Mutating a minibinder against a DUF192 protein

Our target is a DUF192 domain-containing protein from Anaerolineaceae: MLVRVINHTHPYSPWITAKYCDRFFCRLKGLMFSSALDEKEGLLLVEAGDSRIGASIHMLFMRFDIGAVWINSSMKVVDQKLAHRWQSNLMPSAPAKYILEVHPSQLKNFHIGDEISFEPL

Our starting binder has 66 residues: NEEEENEKFYAKVKREHKKLEALLEEMEESGDDDEAIAKLRSRVEAAKAFVRYIKRQLERMRAERQ

Predicted structure:
């Protein structure tokens, strides 16, 4: 399933289309072994609920760096970081339910406190 | 089906881990830069731990389907 990522706080930001990834092995695989993301593409990892540990990500076997954007169950951005290839454990500074993986150039379009929604396509 | 996709993922990770091990062995034999060797060794160890983790998760999921 694909979703459109909407930033309500910055409504002129470019839209991102993300694959909706809510199954355990889908989340674990992430973008491993994949070619680089297009600037308008993403992967949305969906956890059961807000957690710092549960929302941690790994970059094992990644071929490129990504932007990681953490979003809580209230649909607010709580953290964002550049994730480097082979970085072993990247944890958000606050509990999150969603991890949006995007092209690094998109990080400038997400700020802590931004209100986000995901629209099914 | 999902179980087949998960098994293919596990097999892929195992193959890629073995490729990293082979590359490390080649670099050690050629006398490459010590820093580069240490970096690759760390990645080989991380990959090994990940392979074991995936195996345990697959076994847990099979048991839960009982």
């Amino acid at each position: 399933m694909l979703v459109r990522v909407i930033n309500h706080t910055h409504p002129y930001s470019p839209w991102i289309t993300a694959k909706y990834c809510d199954r355990f092995f889908c989340r674990l695989k992430g973008l491993m072994f994949s070619s680089a993301l297009d600037e308008k593409e993403g992967l949305l990892l969906v956890e059961a609920g807000d957690s710092r540990i549960g929302a941690s990500i790994h970059m094992l076997f990644m071929r490129f760096d990504i932007g990681a954007v953490w979003i809580n169950s209230s649909m607010k951005v709580v953290d964002q970081k550049l994730a480097h290839r082979w970085q072993s454990n990247l944890m958000p500074s606050a509990p999150a339910k969603y991890i949006l993986e995007v092209h690094p150039s998109q990080l400038k379009n997400f700020h802590i406190g931004d209100e986000i929604s995901f629209e099914p396509l | 089906n999902e179980e087949e996709e998960n098994e293919k993922f596990y097999a892929k990770v195992k193959r890629e881990h073995k490729k990293l091990e082979a590359l490390l062995e080649e670099m050690e034999e050629s006398g490459d830069d010590d820093e580069a060797i240490a970096k690759l060794r760390s990645r080989v160890e991380a990959a090994k731990a990940f392979v074991r983790y995936i195996k345990r998760q697959l076994e847990r999921m099979r048991a839960e389907r009982q």

The site is largely hydrophobic. The target presents Phe24, Phe25, Leu28 and Lys29 on a helical stretch, and Met32, Phe33, His58, Leu60, Phe61 and Trp86 on loops, where Arg23, Arg63 and Arg85 add positive charge. The binder meets this surface with two helices. The first brings Phe9, Val13, Glu16 and Leu20, and the second a run of side chains from Arg43 to Met61.

Every structure and effect here is computed rather than measured, with outcomes reflecting how a model rates the interface. Each mutant is made from the current lead, the best design so far, and compared with it. Residues are the binder's unless assigned to the target.

Mutant 1. A47L with Y53S scores far below the starting design. On the second helix, Ala47 originally sits against target Phe61, and Tyr53 covers target Phe24 and Leu28. The mutant cannot be placed reliably, so we can only infer that leucine crowds a tight spot, that serine leaves hydrophobic surface bare, or both.

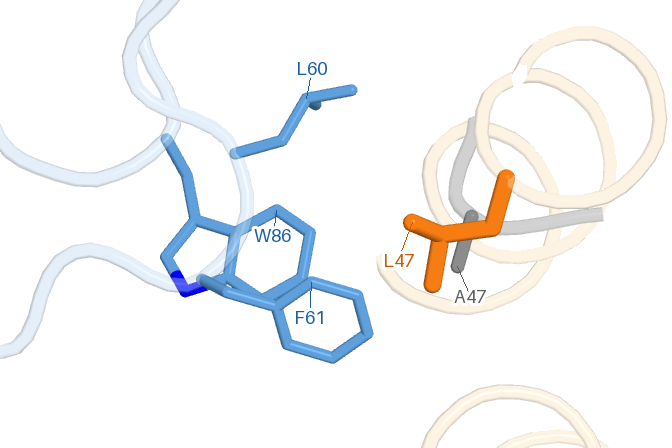
A47L beside target Leu60, Phe61 and Trp86, with the old side chain gray, the new one orange and target residues blue. Each close-up shows one of several predicted models, with close polar atoms joined by dashes; some don't hold up in repeat predictions, and the text doesn't count them.

Mutant 2. R43I with L58I is predicted to impair binding severely. In the current lead, Arg43 lies against target Trp86, and Leu58 against target Phe25. No dependable pose emerges for the mutant. Isoleucine branches close to the backbone, which may suit these helical positions poorly.

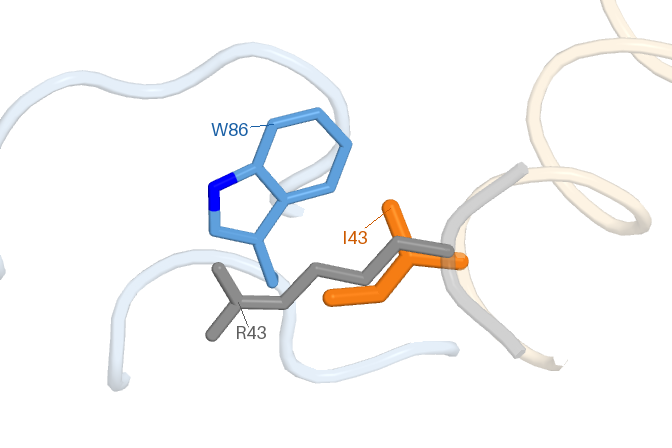
R43I next to target Trp86.

Mutant 3. F9D and R43F together score far below the current lead. Phe9 normally nestles among target Phe25, Lys29 and Met32. The new binding arrangement is uncertain, but burying a charged aspartate there would plausibly be costly. The ring replacing Arg43 may also contribute.

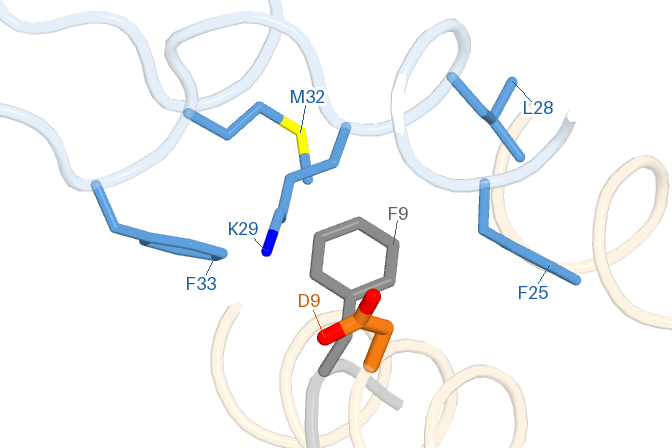
F9D among target Phe25, Leu28, Lys29, Met32 and Phe33.

Mutant 4. E2L with R43K leaves predicted binding about the same. Glu2 gives up its salt bridge to target Arg23, and leucine rests against that residue instead. Lys43 preserves the contact with target Trp86, suggesting that another long, flexible side chain can serve here. Neither mutation is kept.

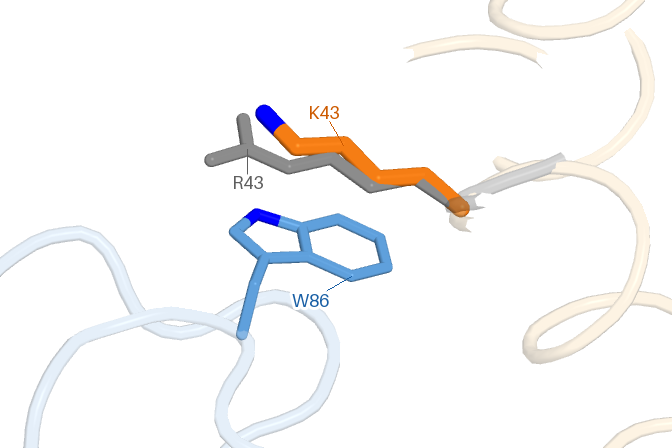
R43K alongside target Trp86.

Mutant 5. For F9L with F50Y, the prediction is greatly impaired binding. Phe50, on the second helix, ordinarily touches target Leu28, Met32, His58 and Leu60. Tyrosine's hydroxyl may fit badly there, while leucine offers less surface at position 9. Without a trustworthy pose, both ideas remain conjecture.

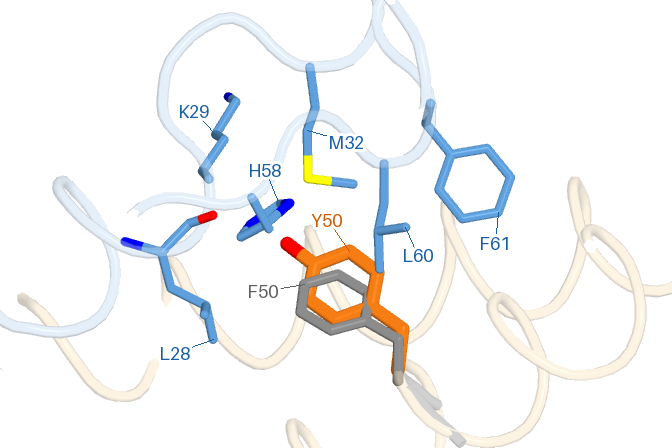
F50Y, overlaid on the earlier design's pose, near target Leu28, Met32, His58 and Leu60.

Mutant 6. F9V with E16N scores below the current lead. Val9 still reaches target Phe25 and Lys29 but misses target Met32, while Asn16 keeps glutamate's partners, target Phe33 and Phe61. Thinner coverage at position 9 is a plausible cause, although packing also shifts around Leu20, Phe50 and Ile54.

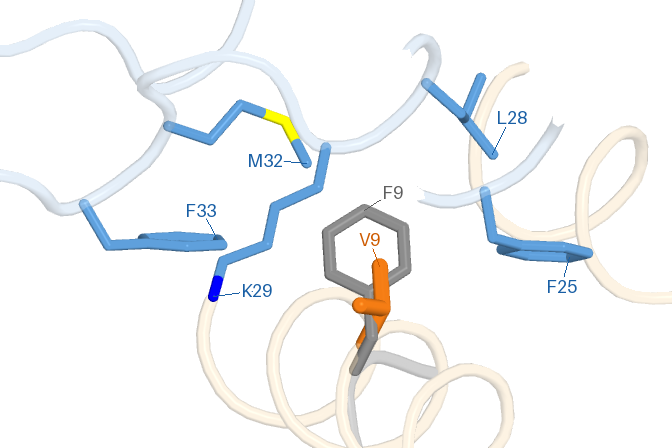
F9V facing target Phe25, Lys29 and Met32.

Mutant 7. K12W with A47F is predicted to impair binding sharply. Lys12 lies on target Phe33, near the like charge of target Arg63. Removing that repulsion sounds helpful, yet the mutant finds no convincing placement. The rings may be too bulky, particularly where little Ala47 meets target Phe61.

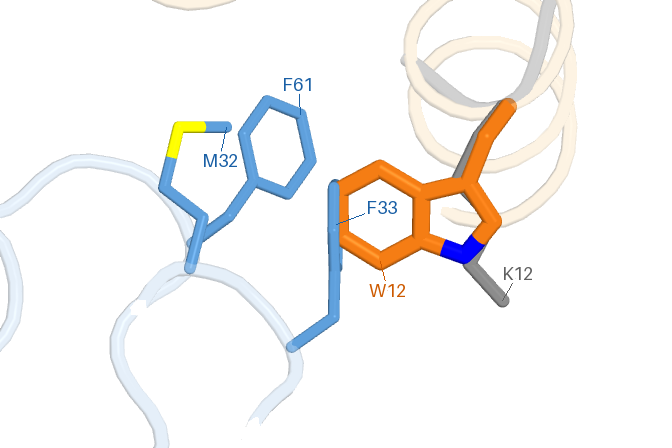
K12W, overlaid on the earlier design's pose, near target Met32, Phe33 and Phe61.

Mutant 8. V13I plus A46T scores below the current lead. Ile13 retains valine's contacts with target Phe33 and Phe61, and Thr46 presses on target Leu60, which alanine only grazes. However, Phe50 loses target His58, so the added bulk may disturb the neighboring fit.

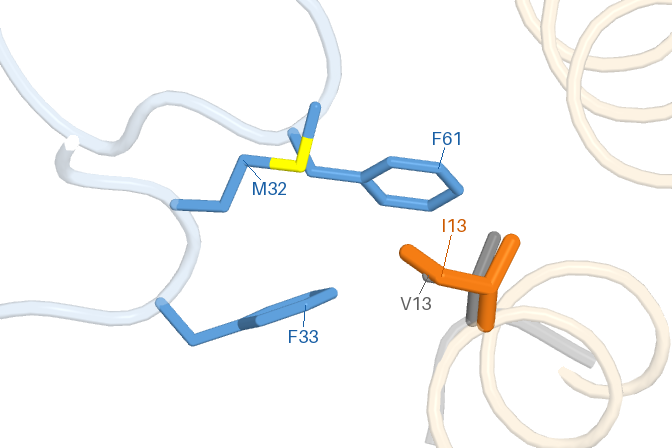
V13I beside target Met32, Phe33 and Phe61.

Mutant 9. E16Q with L58Y is predicted to impair binding. Gln16 drops a negative charge but stays on target Phe33 and Phe61, and Tyr58, like leucine, meets target Phe25. Glu2 even adds packing against target Arg23. These contacts do not explain the decline.

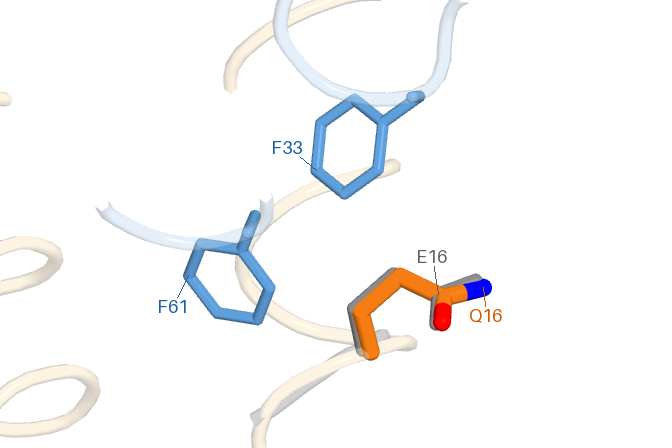
E16Q against target Phe33 and Phe61.

Mutant 10. F9W with F50L scores above the current lead and replaces it. Trp9 keeps target Phe25, Lys29 and Met32 and extends to target Leu28 and Phe33. Leu50 releases target Leu28 and His58 but gains target Phe61. Meanwhile, Asn6 forms a hydrogen bond to target Lys29, and Ala46 settles on target Leu60. The broad indole plausibly suits this hydrophobic patch, though the two mutations arrive together.

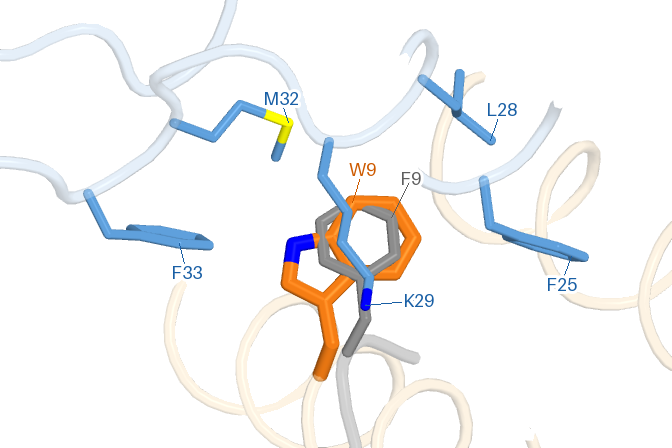
F9W among target Phe25, Leu28, Lys29, Met32 and Phe33.

Mutant 11. A46L with L50F is predicted to improve binding, and both mutations carry forward alongside Trp9. The restored Phe50 recovers target Leu28 and His58 while holding target Met32, Leu60 and Phe61. Position 46 shifts its contact from target Leu60 to target Ser88. Together, the larger side chains appear to cover the loops more fully.

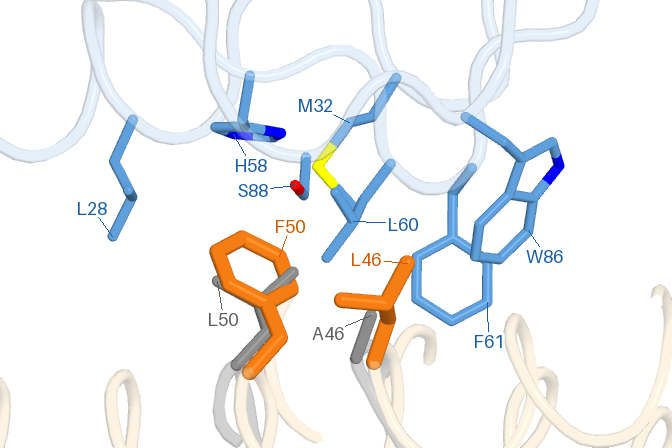
L50F and A46L with target Leu28, Met32, His58, Leu60, Phe61 and Ser88.

Mutant 12. S42R with M61F scores above the current lead, so both are kept. Ser42 has no lasting partner, whereas arginine reaches out to make hydrogen bonds with target Ser88 and the backbone of target Trp86. Farther along the helix, binder Phe61 touches target Phe24 as well as methionine's partner, target Phe25. Either gain could outweigh Trp9 losing target Phe25.

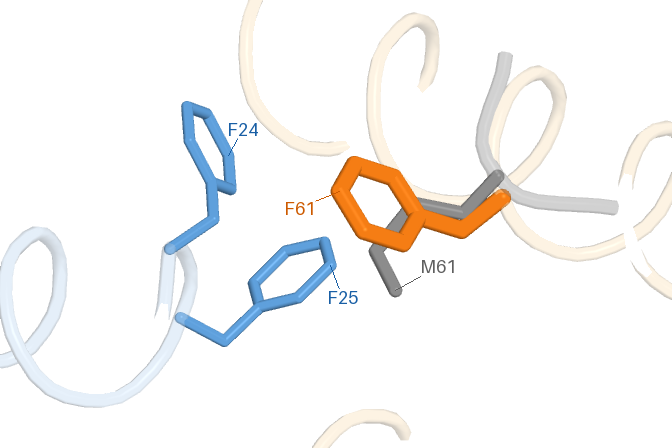
M61F beside target Phe24 and Phe25.

Mutant 13. R52P with F61I scores roughly level with the current lead, which stays. Position 52 has no stable target contact before or after, although proline usually strains a helix. Ile61 keeps target Phe25, but both it and Tyr53 lose target Phe24. Trp9 regains target Phe25, perhaps compensating. A ring at binder position 61 therefore seems dispensable.

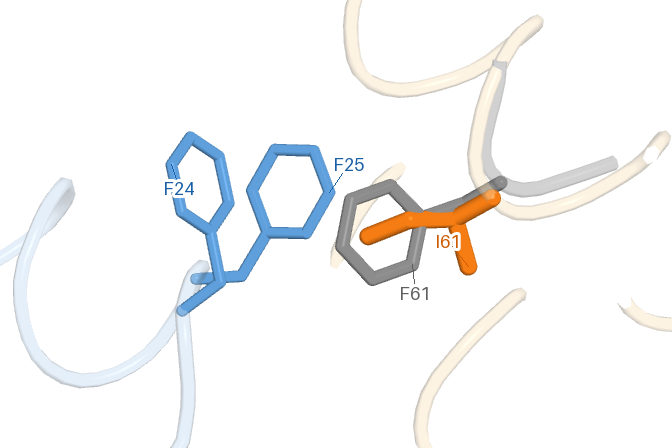
F61I near target Phe24 and Phe25.

Mutant 14. With E5W and Q57H, predicted binding is heavily impaired. Trp5, like glutamate, merely brushes target Lys29, and His57 keeps glutamine's contacts with target Phe24 and Phe25. Binder Phe61 loses target Phe24, possibly because histidine alters the local fit, but the contacts hardly explain so large a fall.

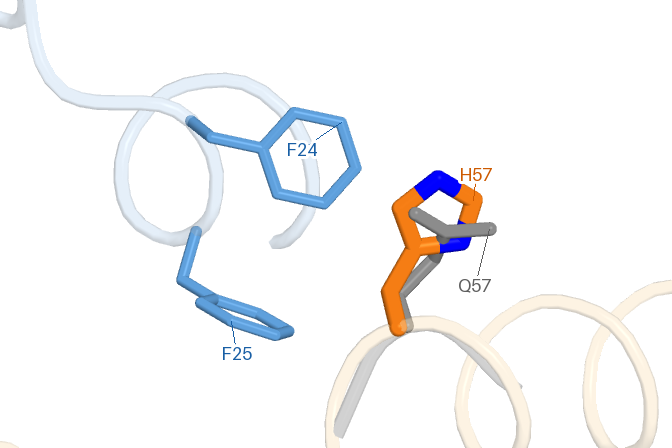
Q57H facing target Phe24 and Phe25.

Mutant 15. L46A with F50L scores below the current lead. Leu46 by now touches both target Leu60 and Ser88, and alanine keeps only the former. Leu50 again gives up target Leu28 and His58, while Arg42 loses its hydrogen bond to target Trp86. This reversal of mutant 11 supports the larger pair without separating their contributions.

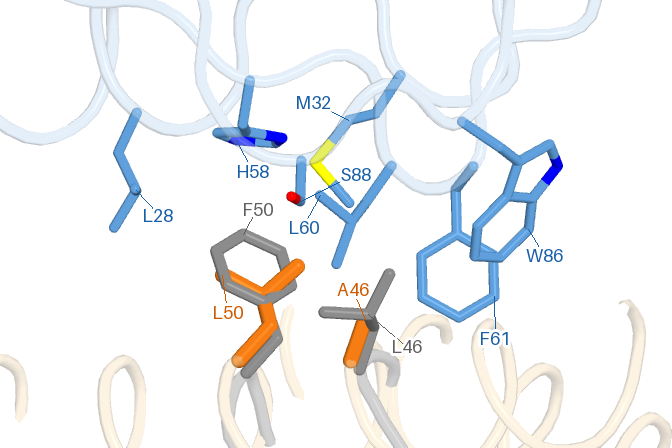
F50L and L46A with target Leu28, His58, Leu60, Trp86 and Ser88.

Mutant 16. R43V with Q57G is predicted to impair binding greatly. Valine leaves target Trp86 and only skims target Leu60, while glycine scarcely reaches target Phe24 and Phe25 and may loosen the helix. Elsewhere, Val13 loses target Phe61, and target Trp86 loses both Leu20's packing and Arg42's hydrogen bond. The longer side chains may help seat both helices.

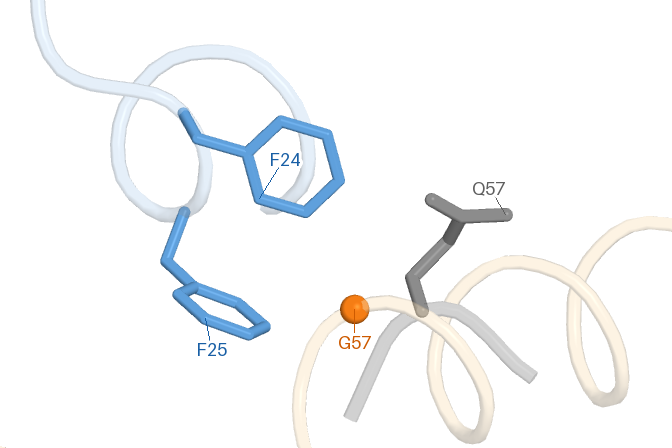
Q57G beside target Phe24 and Phe25.

Mutant 17. A47L with Y53F scores far below the current lead. Phe53 keeps tyrosine's partners, target Phe24 and Leu28. Leu47 adds target Leu60 and Trp86, but Val13 and Leu20 both lose target Phe61, and Arg42 loses its bond to target Trp86. Leucine may act as a wedge, gaining contacts at its neighbors' expense, though the missing hydroxyl at position 53 could also matter.

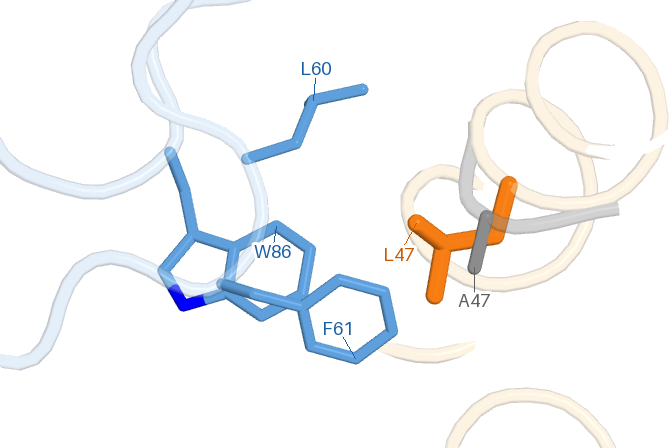
A47L among target Leu60, Phe61 and Trp86.

The best design overall is mutant 12, which carries F9W, S42R, A46L and M61F and scores far above the start: NEEEENEKWYAKVKREHKKLEALLEEMEESGDDDEAIAKLRRRVELAKAFVRYIKRQLERFRAERQ

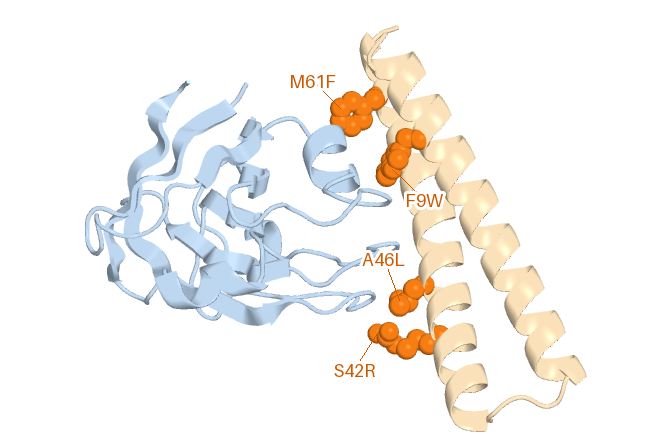
The final complex, with the target pale blue, the binder pale orange and side chains that differ from the start as orange spheres.

So what does this target want? The predictions favor an aromatic center, with Trp9 across target Leu28, Lys29, Met32 and Phe33, and Phe50 reaching target His58, Leu60 and Phe61. Around target Phe61, they favor compact Ala47 and Val13, backed by Glu16 and Leu20. Near target Trp86 and Ser88, reach appears useful: Arg42 for hydrogen bonds, Leu46 for packing, and arginine or lysine at position 43. Over target Phe24 and Phe25, they favor Tyr53, Gln57, Leu58 and a hydrophobic residue at binder position 61.

The predictions discourage bulk at position 47, small or charged residues at 9, branched or aromatic hydrophobes at 43, and glycine or histidine at 57. Because the mutations come in pairs, each preference is an inference, but the favored designs add coverage while leaving most neighboring contacts intact.